Side-chain choices in an antibody Fv against a DUF3168 domain-containing protein

A lone glutamate supplies the only charged side chain in an otherwise polar and hydrophobic site on the target, a DUF3168 domain-containing protein from Alphaproteobacteria. It sits on a strand, with loops and a helical face completing the site.

The target sequence is: MSPSVELQTAIYQLLTAPGSATMALAAGRVYDNVPGSPAFPYVSFGPSDHVEDDADGIPARVETLQLDGWTRDSGKLRGARELADAIKADLHGASFEFTTNALVQIRVRPVRVFRDPDGITGHAVVPIEATIEEV

The starting binder, an antibody Fv, is: VH: QITLKESGPTLVKPTQTLTLTCTVSGFSLTKYSVNWIRQPPGKALEWLGVIRRRGKKYYNAAFMSRLTITKDNSKNQVVLTMNNMDPVDTATYYCARLSFKDSEEDGNYWGQGTLVTVSS VL: DIQMTQSPSSLSASVGDRVTITCKASQDILRGLAWYQQKPGKAPKLLIYDASSRATGVPDRFSGSGYGTDFTFTISSLQPEDIATYFCQQYSITSSTFGQGTKLEIK

A model of the two together, with the target as the first chain:
Amino acid sequence: MSPSVELQTAIYQLLTAPGSATMALAAGRVYDNVPGSPAFPYVSFGPSDHVEDDADGIPARVETLQLDGWTRDSGKLRGARELADAIKADLHGASFEFTTNALVQIRVRPVRVFRDPDGITGHAVVPIEATIEEV
Amino acid sequence: QITLKESGPTLVKPTQTLTLTCTVSGFSLTKYSVNWIRQPPGKALEWLGVIRRRGKKYYNAAFMSRLTITKDNSKNQVVLTMNNMDPVDTATYYCARLSFKDSEEDGNYWGQGTLVTVSS
Amino acid sequence: DIQMTQSPSSLSASVGDRVTITCKASQDILRGLAWYQQKPGKAPKLLIYDASSRATGVPDRFSGSGYGTDFTFTISSLQPEDIATYFCQQYSITSSTFGQGTKLEIK
Repeated sequence: MSPSVELQTAIYQLLTAPGSATMALAAGRVYDNVPGSPAFPYVSFGPSDHVEDDADGIPARVETLQLDGWTRDSGKLRGARELADAIKADLHGASFEFTTNALVQIRVRPVRVFRDPDGITGHAVVPIEATIEEV
Repeated sequence: QITLKESGPTLVKPTQTLTLTCTVSGFSLTKYSVNWIRQPPGKALEWLGVIRRRGKKYYNAAFMSRLTITKDNSKNQVVLTMNNMDPVDTATYYCARLSFKDSEEDGNYWGQGTLVTVSS
Repeated sequence: DIQMTQSPSSLSASVGDRVTITCKASQDILRGLAWYQQKPGKAPKLLIYDASSRATGVPDRFSGSGYGTDFTFTISSLQPEDIATYFCQQYSITSSTFGQGTKLEIK
């Protein structure tokens, strides 16, 4: 199983786990393919990339995956910031096991929060970085 | 050959603490998780919890107030401790390595189980 | 925790029949579902994982399908040795839940 697929599955499970901070806000609305009329707030999987480790002497693969948090509160951004904080609480430094690869660490990188052009939708960009060793 | 074997008391009095040891062979606890599952006589399987390769633990919410799972990687042992036993906790207790991969080295390996009876 | 509702609780069928058992999850679990066969006095044996993948050595008559919340296990042509109790299991990083089981008997 590819590291990217394993990472997305693991993130889904952490964000939809009963009692998680993200579950409390998004109510399990974590989508790879967003439905046509989604209830807010929700989280979607965004672009993913990976880079070979440029550090000397350590064969590690760094996977980058963007999560997008979406809120609607009449253009207010507080909800988007709160959703990003919840995602960070559930993912940053999480300790879990892949089925195929070895997770070294998972980090939430700096979050950016925007108001969408419609003037009413808040958007949190939550970059995830996972360092994975192939075993 | 991959094996798991449960050991410990087969009879426990109500309110006492149960301690079961799972001894594993043929694989490393630094690479695989071990689950505890129980089955009351004639009833469904109940997942109790898991200890992951790095020591992270997850418990069934129904049991987590009285359940502890620990391990010693060097001794190949995983230990289940369950406080305040009650007659309804009478069950066969299994330890298991559950891996859901398409590989000969991976798969599901269960211990033979040990029946624990809770009675006066 | 995630609840798994398995049905029926018992089933009687004839050799050669198609048998269908279902499990429903209380939330979307993607494909994180397995099916087991358990015979009396023995630990469960894995038949299906990832909702539809057959474990090594499992006969072709056993199959699984589903995604999300609704999952189905099928025996395409029941054999006498298939008398057992069948369980589904949801599995994730943080938890696992077994269904209540289906006791399968031959008429």

All structures and binding outcomes here come from computation, not measurement. Binder residues are labelled VH or VL and numbered sequentially along each chain. Each trial is made from, and compared with, the best design so far, called the reference.

Trial 1 makes the edit VH K101L in CDR-H3, and the predicted outcome is a large improvement in binding. The lysine lies against target Thr99 and hydrogen-bonds to its backbone, whereas leucine packs against both Thr99 and Thr100. Threonine methyl groups plausibly suit a nonpolar neighbour. Elsewhere, VH gains contacts with target Phe96 and Asn101 and gives up hydrogen bonds to Glu97 and Leu103. This variant becomes the reference.

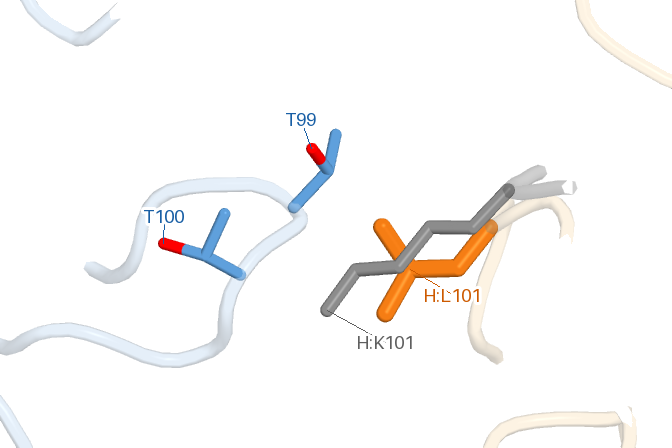
VH K101L beside target Thr99 and Thr100, with the old side chain gray, the new one orange and target residues blue. The close-ups each come from a single predicted structure, whose polar contacts are dashed; the text counts only contacts that most of the models share.

Trial 2, VH R52N/VL Y91E, seems to hurt predicted binding. In CDR-H2, VH Arg52 rests on target Phe96 and Glu97 and forms a salt bridge with the latter; asparagine instead hydrogen-bonds to Ser95. In CDR-L3, VL Glu91 makes a backbone hydrogen bond to target Gln13, which the tyrosine only grazes. Losing the arginine may be the cost, although VH Arg53 takes over the salt bridge and neither edit is isolated.

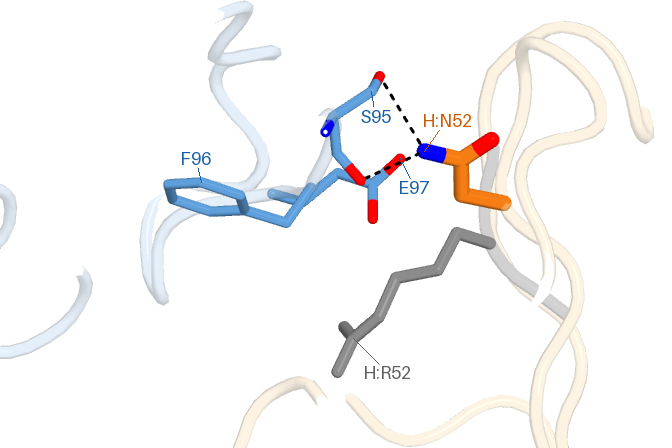
VH R52N beside target Ser95, Phe96 and Glu97.

With VL L30G in trial 3, the binder's modelled hold loosens greatly. This CDR-L1 leucine packs against Tyr12 on the target helix, and the variant cannot be placed reliably. Glycine probably leaves the aromatic ring uncovered and makes the loop more flexible.

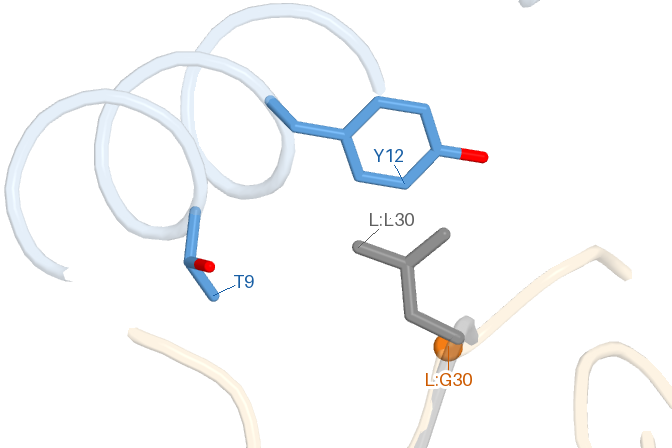
VL L30G, superimposed on the reference pose, beside target Thr9 and Tyr12.

Given VH Y58N/VL D28E in trial 4, the binder is expected to bind far worse. In the reference, VH Tyr58 of CDR-H2 brushes target Ser95, and VL Asp28 of CDR-L1 hydrogen-bonds through its backbone to target Tyr12. No dependable structure of the complex emerges, so contacts cannot show which edit is responsible.

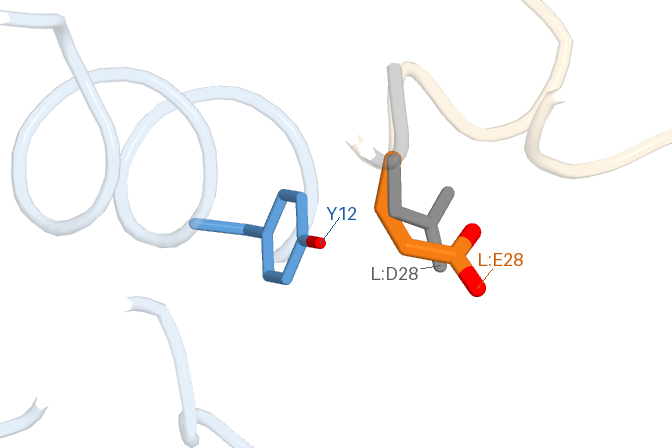
VL D28E beside target Tyr12.

Trial 5 introduces VH S33T/VL I93L, and the predicted outcome is a steep decline. VH position 33, in CDR-H1, only skims target Glu97 before and after. In CDR-L3, leucine keeps the isoleucine's packing on target Ala10 and Phe96 and its backbone bond to Gln13, and adds Leu14. However, VH loses contacts with target Phe96, Asn101 and Gln105. Both edits alter side-chain branching, which may shift how the Fv sits.

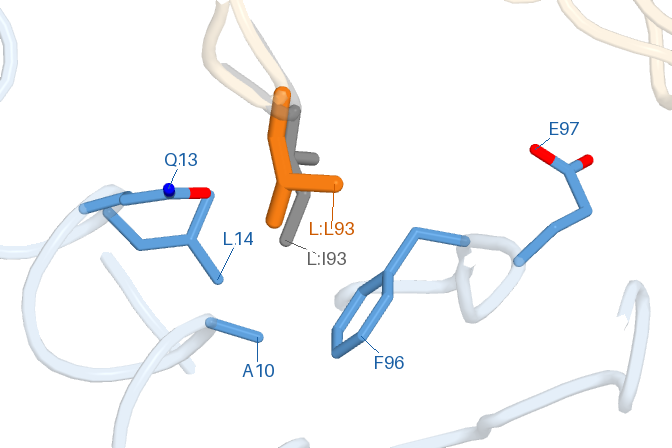
VL I93L among target Ala10, Gln13, Leu14, Phe96 and Glu97.

Trial 6, VH Y32F/L101R, appears to weaken computed binding. Either ring at VH position 32 of CDR-H1 lies against target Asn101. The arginine retains the leucine's packing on target Thr99 and Thr100 and adds hydrogen bonds to their backbones, but VH Arg52 loses target Phe96 and its salt bridge with Glu97. The new bonds perhaps fail to repay that loss.

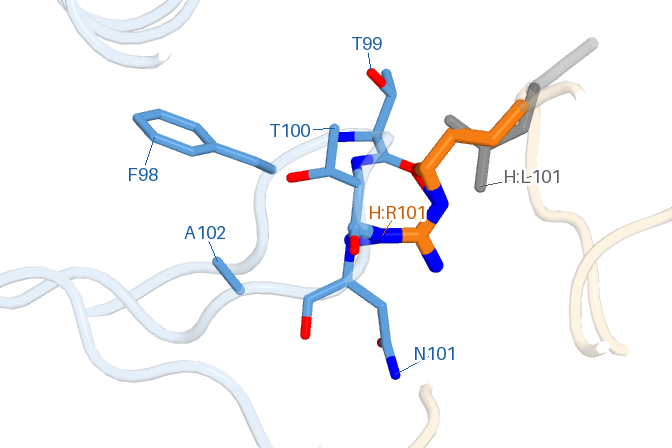
VH L101R beside target residues Phe98 to Ala102.

With VH R52N/F100H in trial 7, the predicted hold loosens. Asparagine still touches target Glu97, but lacks the arginine's salt bridge and its contact with Phe96. In CDR-H3, histidine loses the phenylalanine's marginal contact with target Thr99. This second decline involving VH Asn52 suggests that length and positive charge matter there, although another edit again accompanies it.

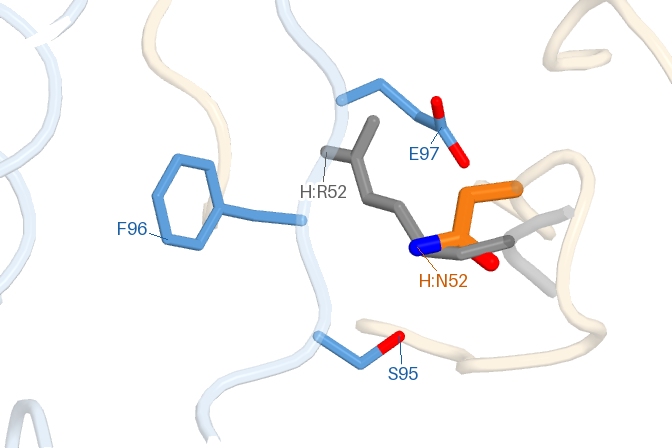
VH R52N near target Ser95, Phe96 and Glu97.

If the binder receives VL D28I/I93N, as in trial 8, it is predicted to bind much worse. The original residues make backbone hydrogen bonds to target Tyr12 and Gln13 respectively, and the variant has no trustworthy placement. Polar asparagine probably suits target Ala10 and Phe96 poorly, but either edit could be at fault.

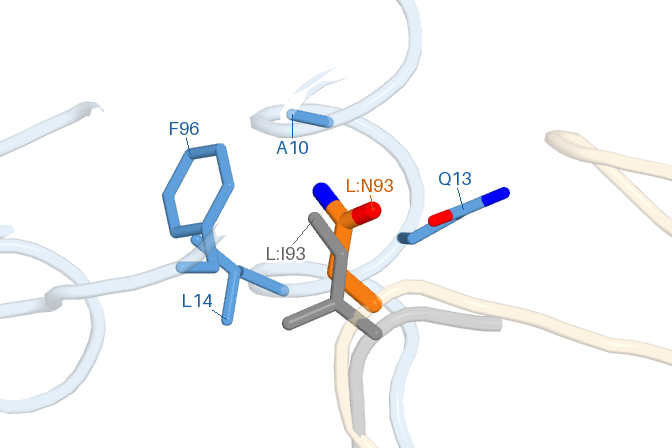
VL I93N, superimposed on the reference pose, among target Ala10, Gln13, Leu14 and Phe96.

Trial 9 applies VH K31R/VL G32T, and the computed outcome is an improvement. In CDR-H1, the lysine's backbone bond to target Asn101 gives way to arginine packing against Val135. In CDR-L1, where glycine has no lasting contact, threonine hydrogen-bonds to target Gln13. The backbone of VL Tyr91 also bonds to that glutamine, VL Ile93 reaches target Leu14, and VH Ser33 bonds to target Glu97. Fuller pairing of the glutamine's amide may help, though the credit cannot be divided. Both edits pass into the new reference.

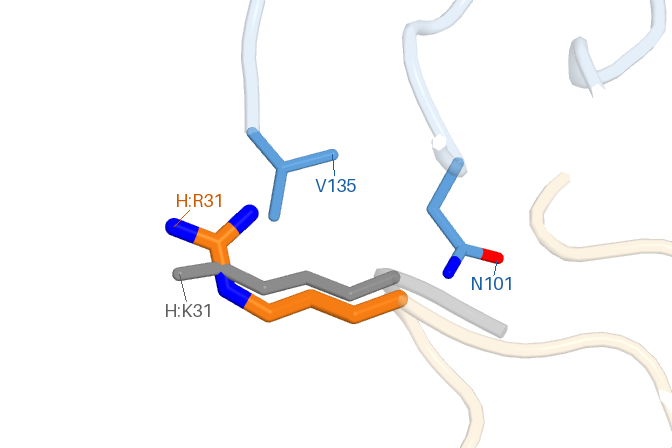
VH K31R beside target Asn101 and Val135.

Trial 10, VL T94R, seems to hurt predicted binding severely. The CDR-L3 threonine lightly touches target Leu14 and Ala17, and the arginine variant's position is uncertain. A long, charged side chain probably fits badly beside these nonpolar residues.

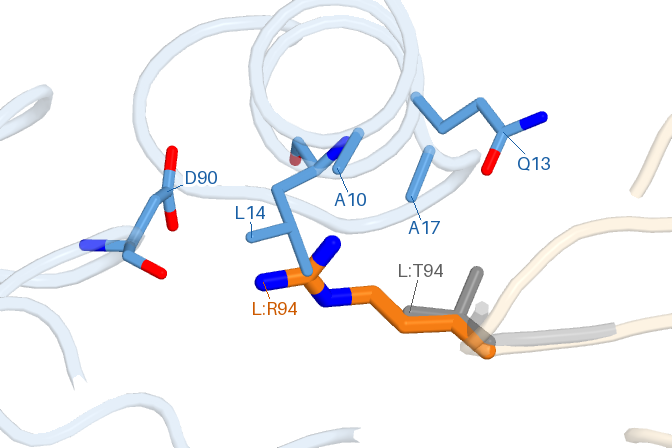
VL T94R, superimposed on the reference pose, near target Ala10, Gln13, Leu14, Ala17 and Asp90.

With VL R31Y in trial 11, the modelled hold slackens. This CDR-L1 arginine scarcely meets target Met1 and Val5, whereas tyrosine packs against Met1 and Thr9 and hydrogen-bonds to the latter. VH Tyr32, meanwhile, loses target Asn101. The local gains do not explain the decline, and the link to that distant loss is unclear.

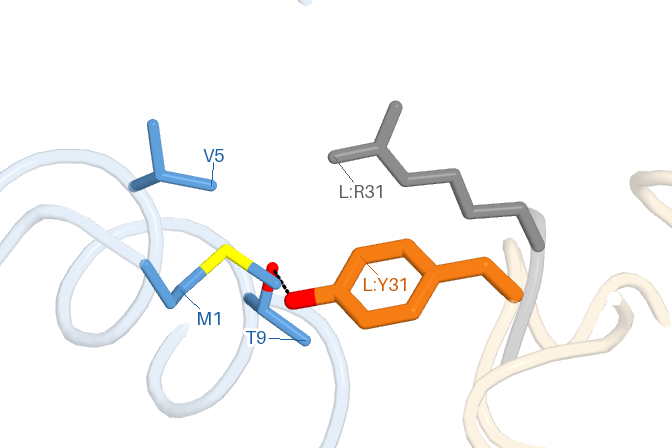
VL R31Y beside target Met1, Val5 and Thr9.

Given VH S33G/VL I93L in trial 12, the binder is expected to bind far worse. Leucine keeps the isoleucine's partners, but glycine lacks the serine hydroxyl that bonds to target Glu97. The VH Arg52 salt bridge and the bond from VL Thr32 to target Gln13 also disappear. Poorer pairing of the glutamate is a plausible cause, yet leucine's shape, shared with trial 5, may also contribute.

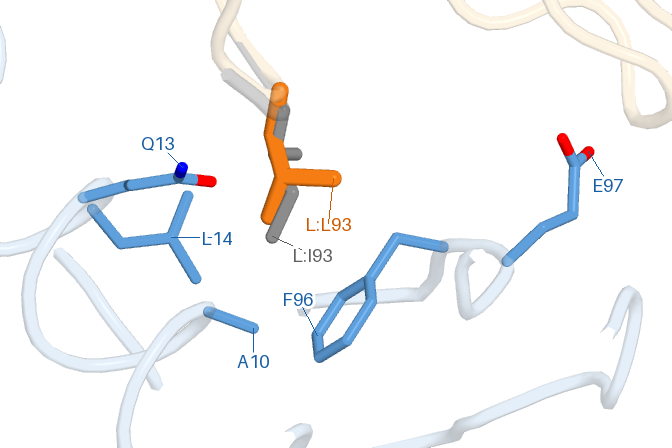
VL I93L near target Ala10, Gln13, Leu14, Phe96 and Glu97.

Trial 13 makes the edit VL L30F, and the predicted outcome is a large decline. Leucine now rests against target Thr9 and Tyr12, while the phenylalanine variant yields no reliable arrangement. Since glycine also fares badly, this position seems to need a particular size and shape as well as hydrophobicity.

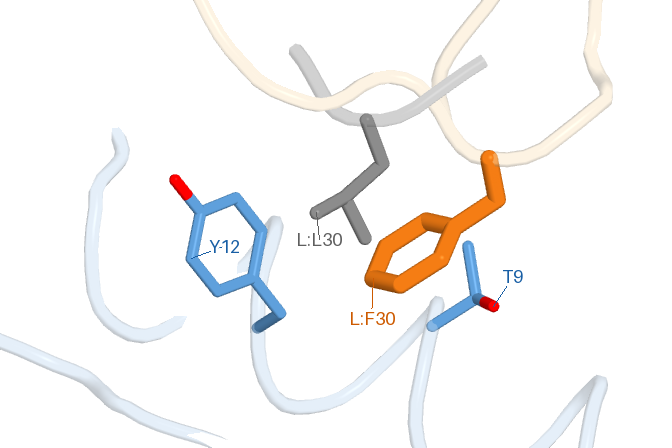
VL L30F, superimposed on the reference pose, beside target Thr9 and Tyr12.

Trial 14, VL D28F, appears to weaken computed binding greatly. The aspartate's backbone bond to target Tyr12 is reduced to a glancing contact, and VH Arg52 and Arg53 lose interactions with target Glu97. All three replacements tried here accompany large declines, though only this one is isolated. Aspartate may help shape CDR-L1 so that its backbone meets the helix.

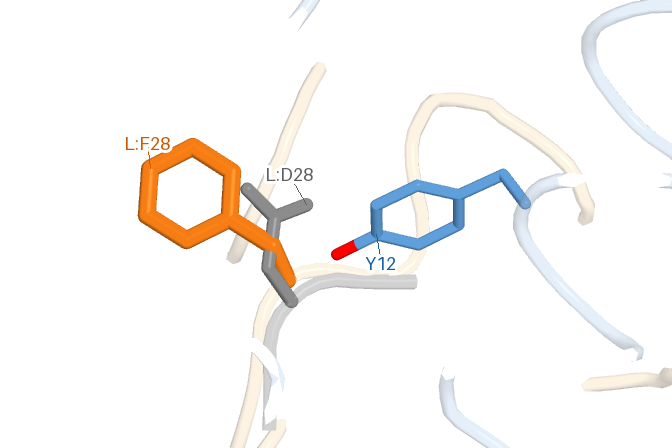
VL D28F beside target Tyr12.

The best design in the series is that of trial 9, carrying VH K31R/K101L and VL G32T. It is predicted to bind far better than the start, and its interface is modelled with confidence.

Its sequence is: VH: QITLKESGPTLVKPTQTLTLTCTVSGFSLTRYSVNWIRQPPGKALEWLGVIRRRGKKYYNAAFMSRLTITKDNSKNQVVLTMNNMDPVDTATYYCARLSFLDSEEDGNYWGQGTLVTVSS VL: DIQMTQSPSSLSASVGDRVTITCKASQDILRTLAWYQQKPGKAPKLLIYDASSRATGVPDRFSGSGYGTDFTFTISSLQPEDIATYFCQQYSITSSTFGQGTKLEIK

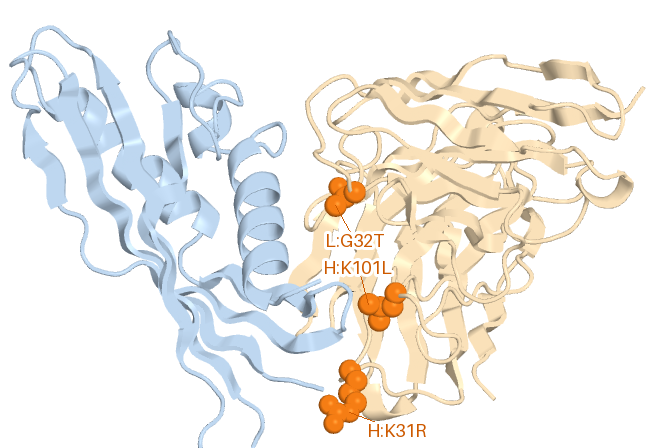
The final complex, with the target pale blue, the binder pale orange and side chains that differ from the start as orange spheres.

The predictions favor a binder that engages both strand and helix. Around target Glu97, they favor a long, positive side chain at VH 52, supported by the VH Ser33 hydroxyl and the VH Arg53 backbone. Against target Thr99 and Thr100, they prefer leucine at VH 101. Along the helix, they favor aspartate at VL 28, leucine at VL 30 and a small residue such as threonine at VL 94. The support for VH Arg31, Ser33 and Arg52, and for VL Thr32 and Ile93, comes only from paired edits. The choices to avoid are glycine or phenylalanine at VL 30, bulk at VL 28 or 94, and new contacts that come at the expense of those with target Glu97.